Client: The target is a HicB-like antitoxin domain-containing protein from Lachnospiraceae: MTYYYPAVIRKKEDGYRVDVIDLEDCYGEGKTKEEALEDARYAGVNWLLVESEESMDFPRQTHLDDIVLGEGEEKTMLAFLMPKEGWDE

The starting antibody Fv is: VH: QVQLVQSGAEVKKPGASVKVSCKVSGYTSTPYAIHWVRQAPGKGLEWMGGFFTRRGKAIYAQKFQGRVTMTEDTSTDTAYMELSSLRSEDTAVYYCATDNPGTGAYFAFDPWGRGTLVTVSS VL: QSALTQPPSASGSPGQSVTISCTGTSSFDIDSPFLSWYQQHPGKAPKLMIYEASKRPSGVPDRFSGSKSGNTASLTVSGLQAEDEADYYCSSLGFGPELYVFGTGTKVTVL

Backbone model:
């Protein structure tokens, strides 16, 4: 099952930070944009796994067009591939 | 780089509790999770649960739900696993391991602690 | 019973190749992003050998390779050496009573 959430890419002094803005305190970091994006995807999967222990009512997605960017920021949609549940488990 | 240092071996009686510590050092960013995996003598690896540091919450294997507690003390960078109502079949080596994204090895356990032997005998 | 099944043993002579399978049950799907392999020598902690089904962490020799076909992952150890004699475990993030599952384990013997 795949969930989608927007993220904001921010340049930092020694790399990048990617915040998944609809998921509280969910972010990734890396030396390159690609590394930071992959780290954020991993963080988002873990965020959703922990949240699913309480509820499958995940946060609503902000539409990309509604995101206001600061200087030098970028936005993108991230896909979060969740592991599949077995029927006999 | 990242190192996990576990507390020493323990001997317990049935019905007691044990609390194993795992001190984390050498990271450049906070690990996403500290996992606990045990191995009974001559047996395979068994995932017990993980504490998701950035979320401040644990997920437990259903088998241990109700008698395991996993916590972290961020002031000392030390993770704890407490197992209660011990039985002889809980005799095992208890490992901590990190899911450390700093290496790019996502959804995998690297590095591991050296293990803590817990012996439960009457 | 584990949702990931491995043969209990495998063997080969020095210089040969050994392939270890890891098969999910009918109710457990293996997805490449979540699959990893571990080597464990007696009395030691496990060591990560393969992640994401086929990627090697730094310091793991390229004679260790991983692949996946259908619901079966494979670890191949080529150019078998004496130090490769160990127990090998697959592992996968899942969804169910355990978030992570370890395979049943394979003892590799170098003849």
């Amino acid at each position: 099952m795949t969930y989608y959430y927007p993220a904001v890419i921010r340049k930092k002094e020694d790399g990048y930070r990617v915040d998944v803005i609809d998921l509280e305190d969910c972010y990734g970091e890396g030396k390159t944009k690609e590394e930071a994006l992959e780290d954020a995807r991993y963080a988002g999967v873990n965020w959703l796994l922990v949240e699913s222990e309480e509820s499958m009512d995940f946060p609503r997605q902000t539409h990309l067009d509604d995101i206001v960017l600061g200087e030098g920021e970028e936005k993108t949609m991230l896909a979060f591939l969740m592991p599949k549940e077995g029927w006999d488990e | 780089q990242v190192q996990l240092v576990q507390s020493g071996a323990e001997v317990k009686k049935p019905g007691a509790s044990v609390k194993v510590s795992c001190k984390v050092s050498g990271y450049t960013s906070t690990p996403y999770a500290i996992h606990w995996v045990r191995q009974a003598p001559g047996k395979g690896l068994e995932w017990m649960g993980g504490f998701f540091t950035r979320r401040g919450k644990a997920i437990y294997a259903q088998k241990f739900q109700g008698r395991v507690t996993m916590t972290e003390d961020t002031s000392t960078d030390t993770a704890y696993m407490e197992l209660s109502s011990l039985r002889s079949e809980d005799t095992a080596v208890y490992y901590c391991a990190t899911d450390n994204p700093g290496t790019g090895a996502y959804f995998a356990f690297d590095p591991w602690g050296r293990g803590t032997l817990v012996t439960v005998s009457s | 019973q584990s949702a990931l099944t491995q043969p209990p043993s495998a063997s080969g002579s020095p210089g040969q190749s050994v392939t270890i399978s890891c098969t999910g049950t009918s109710s457990f799907d293996i997805d490449s992003p979540f699959l990893s392999w571990y080597q464990q020598h007696p009395g030691k902690a496990p060591k990560l050998m393969i992640y994401e089904a086929s990627k090697r962490p730094s310091g793991v020799p390229d004679r260790f390779s991983g692949s996946k076909s259908g619901n079966t992952a494979s670890l191949t150890v080529s150019g078998l050496q004496a130090e490769d004699e160990a127990d090998y475990y697959c592992s996968s993030l899942g969804f169910g009573p355990e978030l992570y599952v370890f395979g049943t384990g394979t003892k590799v013997t170098v003849l």

Consultant: All structures and binding outcomes here are computer predictions, not measurements.

Client: With each chain numbered sequentially, what does light Phe34Val do? This CDR-L1 ring rests against target Leu81, Met82 and Pro83.

Consultant: It is a predicted loss, so the starting design remains our template. Valine reaches only target Pro83 and the binder shifts, with target Tyr42 trading a hydrogen bond to heavy Asp99 for one to light Glu52. The larger ring probably helps seat the antibody.

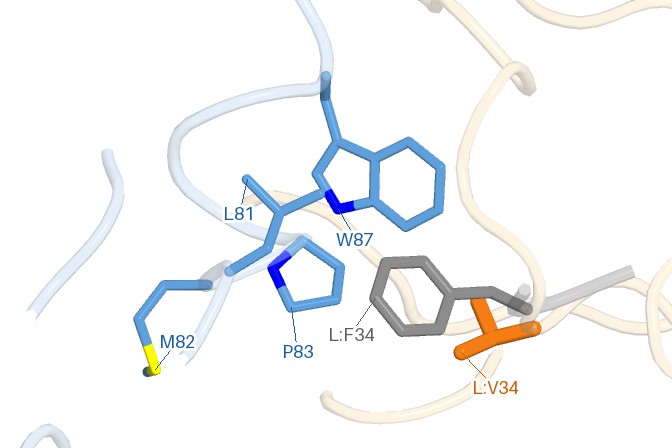
Light Phe34Val near target Leu81, Met82 and Pro83, with the old side chain gray, the new one orange and target residues blue. Here and below, any dashes link polar atoms that lie close in one sampled model; the text follows the consensus of the predictions, so the two can differ.

Client: In CDR-H2, heavy Ile59 lies against Val50 and Glu53 on the target helix. What about Ile59Ser?

Consultant: That is expected to hurt badly. Serine hydrogen-bonds to target Glu53, but both it and heavy Arg55 lose touch with target Val50. A polar bond seems a poor substitute for covering that hydrophobic side chain.

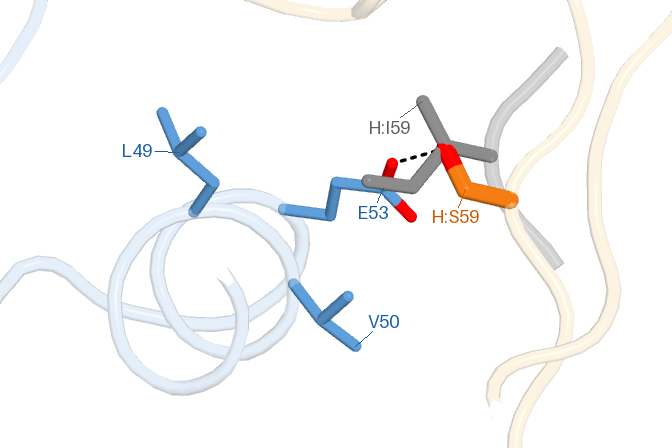
Heavy Ile59Ser beside target Leu49, Val50 and Glu53.

Client: And heavy Ile59Phe, at the same spot?

Consultant: It is predicted to destabilize the complex. Phenylalanine touches target Glu53 but misses Val50, suggesting that shape matters here as well as hydrophobicity. Isoleucine stays.

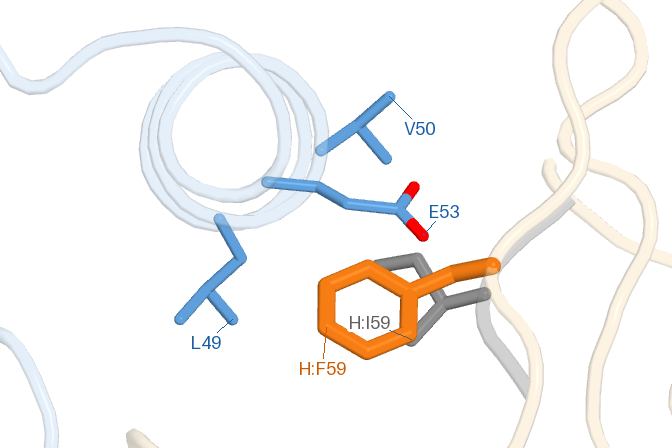
Heavy Ile59Phe with target Leu49, Val50 and Glu53.

Client: Heavy Tyr106 in CDR-H3 contacts target Glu38, Asp39 and Tyr42, hydrogen-bonding to Asp39. How does Tyr106Asn fare?

Consultant: Predicted binding is about the same, and the template stands. Asparagine keeps only the contact with target Tyr42, so the tyrosine's other interactions apparently add little.

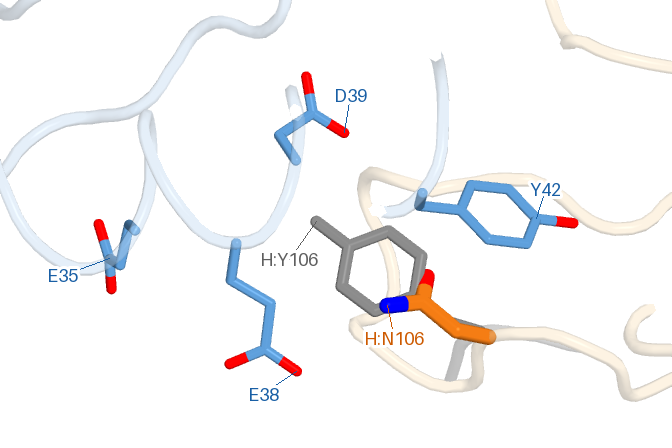
Heavy Tyr106Asn facing target Glu38, Asp39 and Tyr42.

Client: Suppose we pair heavy Phe52Arg in CDR-H2 with heavy Pro101Thr in CDR-H3? The phenylalanine covers target Asn46 and Val50, and the proline meets target Tyr42.

Consultant: The pair gives a large predicted loss. Arginine hydrogen-bonds to target Asn46 but gives up Val50, threonine finds no lasting partner, and light Leu99 parts from target Leu49. Lost hydrophobic contact is a plausible cause, though neither mutation can be blamed alone.

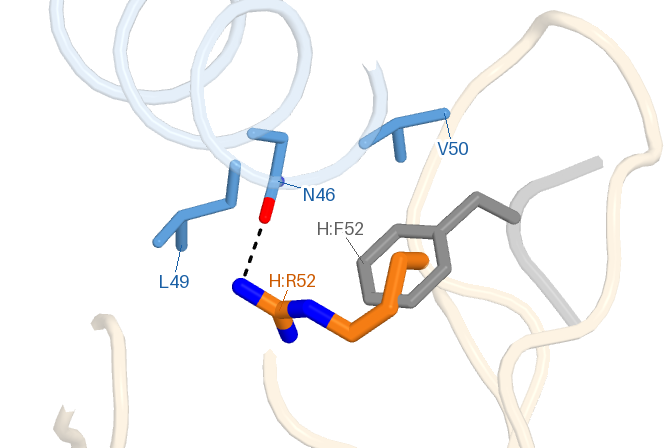
Heavy Phe52Arg near target Asn46, Leu49 and Val50.

Client: What about heavy Tyr32Phe with light Pro97Phe? The CDR-H1 tyrosine sits against target Asp39, Tyr42 and Ala43, hydrogen-bonding to Asp39 and the Tyr27 backbone. The CDR-L3 proline has no consistent contact.

Consultant: No real change is expected, and neither is kept. Heavy Phe32 preserves the ring contacts without the hydrogen bonds, while light Phe97 stays unengaged. The hydroxyl looks dispensable, at least in this pairing.

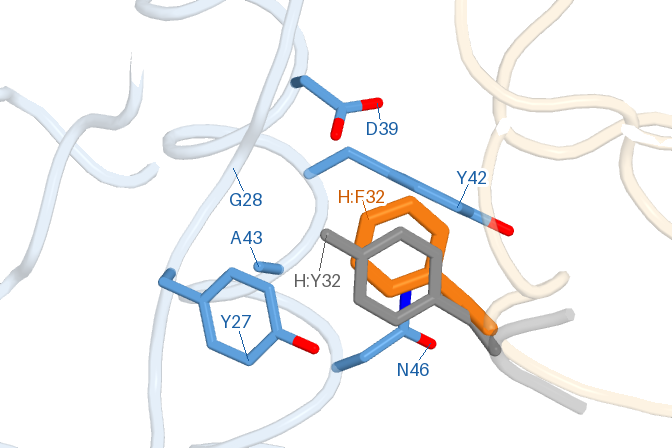
Heavy Tyr32Phe among target Tyr27, Asp39, Tyr42 and Ala43.

Client: Light Ser26 in CDR-L1 just grazes target Asp88. What does Ser26Val do?

Consultant: The prediction is level with the template, so serine remains. Valine makes no persistent contact, and there was probably little to lose.

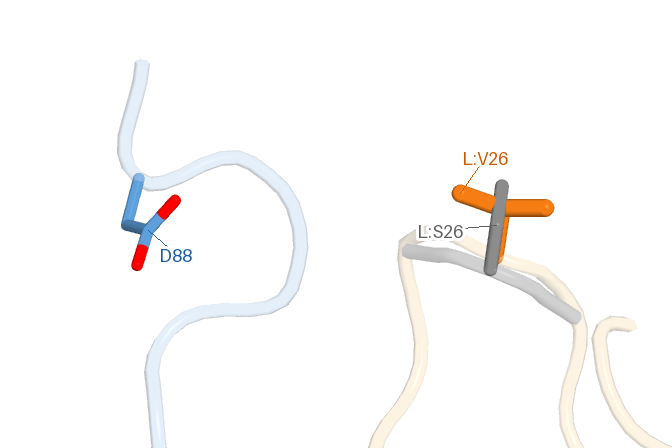
Light Ser26Val near target Asp88.

Client: Heavy Lys57 in CDR-H2 leans on target Val50 and forms a salt bridge with Glu54. Heavy Asp99 in CDR-H3 touches and hydrogen-bonds to target Tyr42. How do Lys57Trp and Asp99Phe do together?

Consultant: They are expected to hurt. Tryptophan keeps target Val50 but loses the salt bridge, while phenylalanine only brushes target Asn46. Target Tyr42 loses contact with both heavy position 99 and heavy Phe107. The rings may be unable to replace specific polar interactions, but their effects cannot be separated.

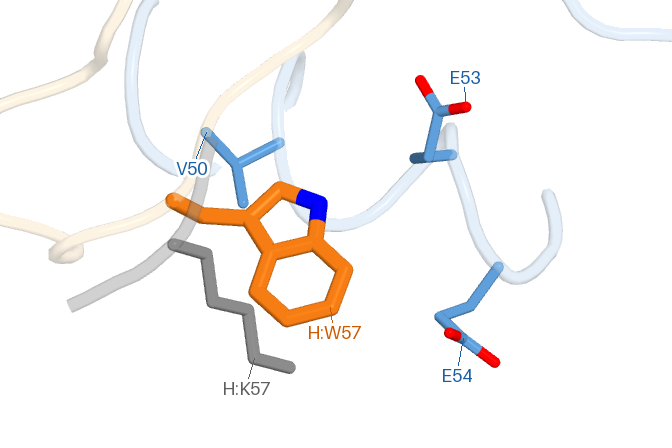
Heavy Lys57Trp beside target Val50, Glu53 and Glu54.

Client: And heavy Pro101Arg, replacing the CDR-H3 proline that meets target Tyr42?

Consultant: This is a predicted gain, and the design becomes the template. Arginine exchanges that contact for salt bridges with target Glu29 and Asp39. Its long, positive side chain likely suits the acidic patch formed by the target's strand and helix.

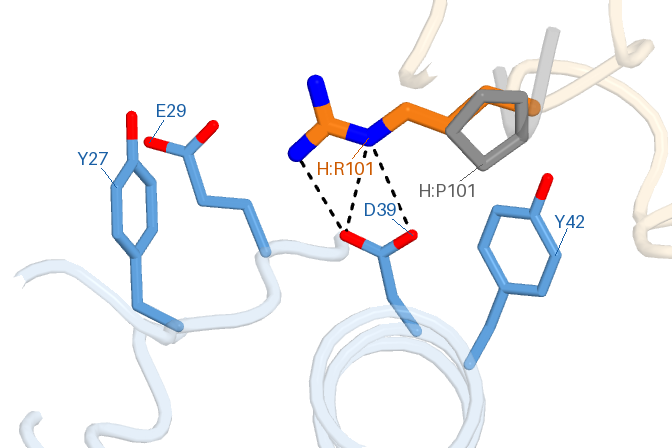
Heavy Pro101Arg with target Glu29, Asp39 and Tyr42.

Client: In this template, light Phe28 in CDR-L1 touches target Trp87. What happens with Phe28Tyr?

Consultant: Modelled binding hardly moves, so the mutation is left out. Tyrosine does not hold the contact, which suggests that this touch on the target's loop contributes little.

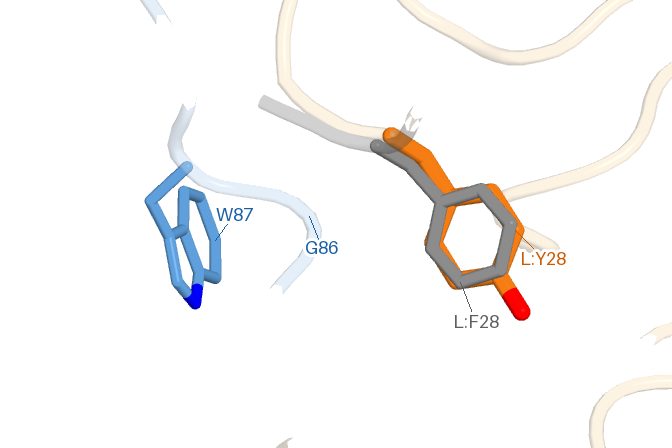
Light Phe28Tyr near target Gly86 and Trp87.

Client: Heavy Ser29 in CDR-H1 has no regular partner on the target. What about Ser29Phe?

Consultant: It is expected to be neutral and is not adopted. The ring does reach target Glu29, but a nonpolar group probably gains little beside a charged one.

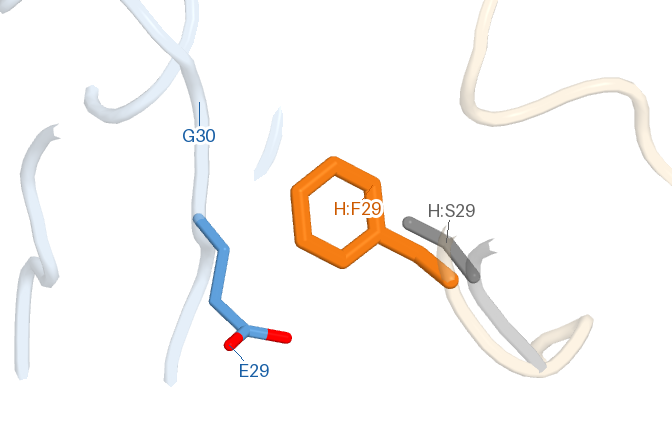
Heavy Ser29Phe beside target Glu29 and Gly30.

Client: How does heavy Ile59Asn compare with the isoleucine against target Val50 and Glu53?

Consultant: It is predicted to destabilize the complex severely. Asparagine touches and hydrogen-bonds to target Glu53 but leaves Val50. Serine and phenylalanine lose that same contact, making it the likeliest reason isoleucine is preferred.

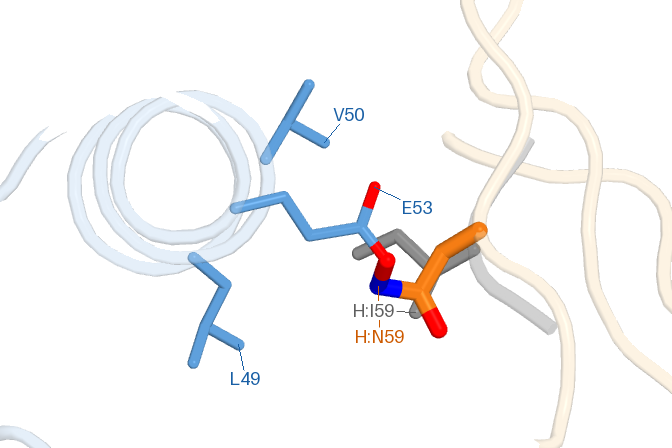
Heavy Ile59Asn facing target Leu49, Val50 and Glu53.

Client: Light Glu98 in CDR-L3 skims target Trp87. What does Glu98Phe bring?

Consultant: Essentially no predicted change, so the template holds. The new ring settles against nothing on the target, and the position appears peripheral.

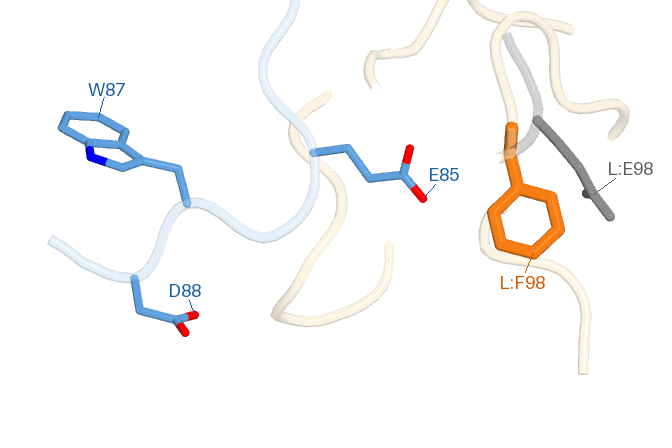
Light Glu98Phe near target Glu85, Trp87 and Asp88.

Client: What about light Asp29Tyr with light Pro97Arg? The CDR-L1 aspartate lies against target Lys84 in a salt bridge, while the CDR-L3 proline has no stable contact.

Consultant: That design shows a large predicted loss. Arginine forms a salt bridge with target Glu53, but tyrosine lets go of target Lys84. Light Phe34 loses target Met82, and target Pro83 loses light Phe95 while gaining light Phe28. A disturbed grip on this stretch may outweigh the new bridge, though either mutation could be responsible.

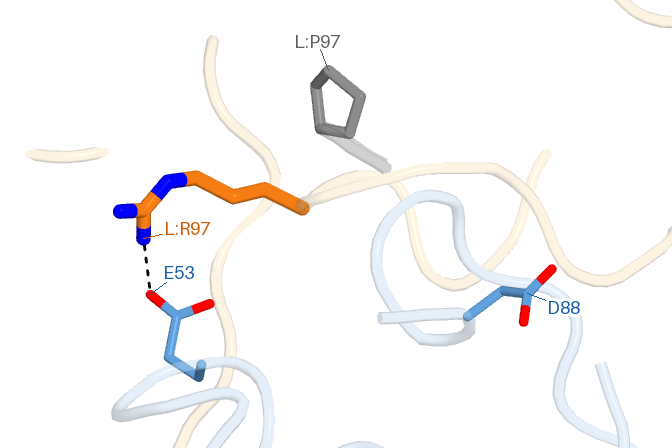
Light Pro97Arg with target Glu53 and Asp88.

Client: Light Val101 in CDR-L3 contacts target Trp87. How does Val101Met fare?

Consultant: It is expected neither to help nor to hurt, and valine stays. Methionine drops the contact, again suggesting that individual contacts with target Trp87 count for little.

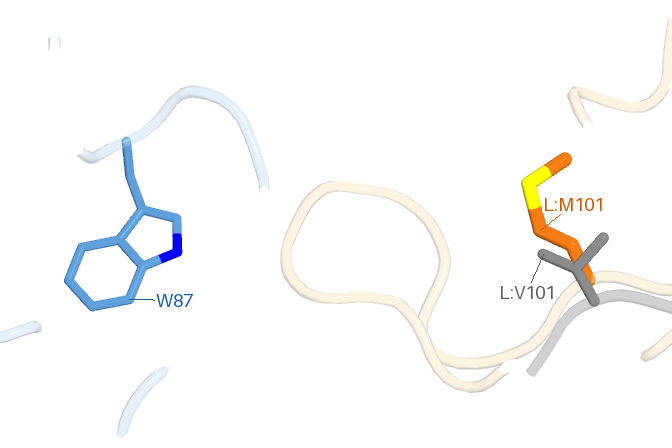
Light Val101Met near target Trp87.

Client: And heavy Ala33Val with heavy Tyr106Arg? The CDR-H1 alanine has no settled contact, and the CDR-H3 tyrosine rests on target Glu38, Asp39 and Tyr42.

Consultant: Together they are predicted to stabilize the complex, and both join the template. Arginine still touches target Glu38 and Tyr42 and forms a salt bridge with Asp39, while valine lightly meets target Tyr42 and Asn46. Better charge matching and a snugger fit are both plausible, but neither mutation is tested alone.

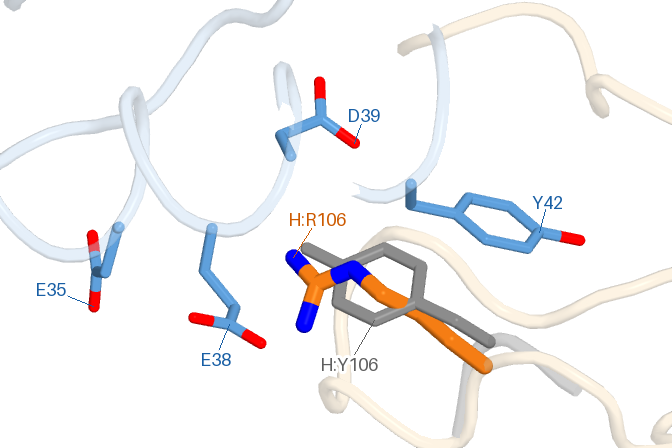
Heavy Tyr106Arg facing target Glu38, Asp39 and Tyr42.

Client: Which design is best overall?

Consultant: The one carrying heavy Ala33Val, Pro101Arg and Tyr106Arg, a large predicted gain over the start: VH: QVQLVQSGAEVKKPGASVKVSCKVSGYTSTPYVIHWVRQAPGKGLEWMGGFFTRRGKAIYAQKFQGRVTMTEDTSTDTAYMELSSLRSEDTAVYYCATDNRGTGARFAFDPWGRGTLVTVSS VL: QSALTQPPSASGSPGQSVTISCTGTSSFDIDSPFLSWYQQHPGKAPKLMIYEASKRPSGVPDRFSGSKSGNTASLTVSGLQAEDEADYYCSSLGFGPELYVFGTGTKVTVL

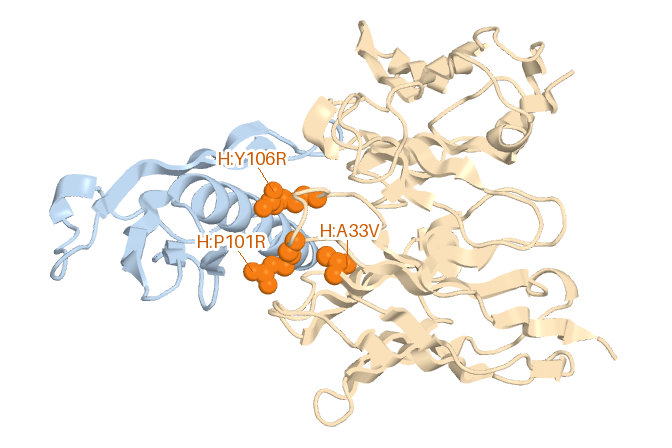
The whole final complex, with the target pale blue, the binder pale orange and side chains that differ from the start as orange spheres.

Client: So what does this target want from a binder?

Consultant: The predictions favor positive charge facing target Glu29 and Asp39. Arginine at heavy 101 is the clearest case, while arginine at heavy 106 is supported only together with heavy Val33.

They also favor well-fitted hydrophobic side chains: isoleucine at heavy 59 against target Val50, and phenylalanine at light 34 across target Leu81 to Pro83. Paired mutations suggest, less directly, keeping heavy Phe52 over target Val50, heavy Asp99 bonded to target Tyr42, heavy Lys57 opposite target Glu54, and light Asp29 beside target Lys84.

They argue against shrinking light Phe34, putting a bulky ring at heavy 59, or trading nonpolar cover of target Val50 for hydrogen bonds. Extra hydrophobic bulk at the edge of the interface is expected to bring little.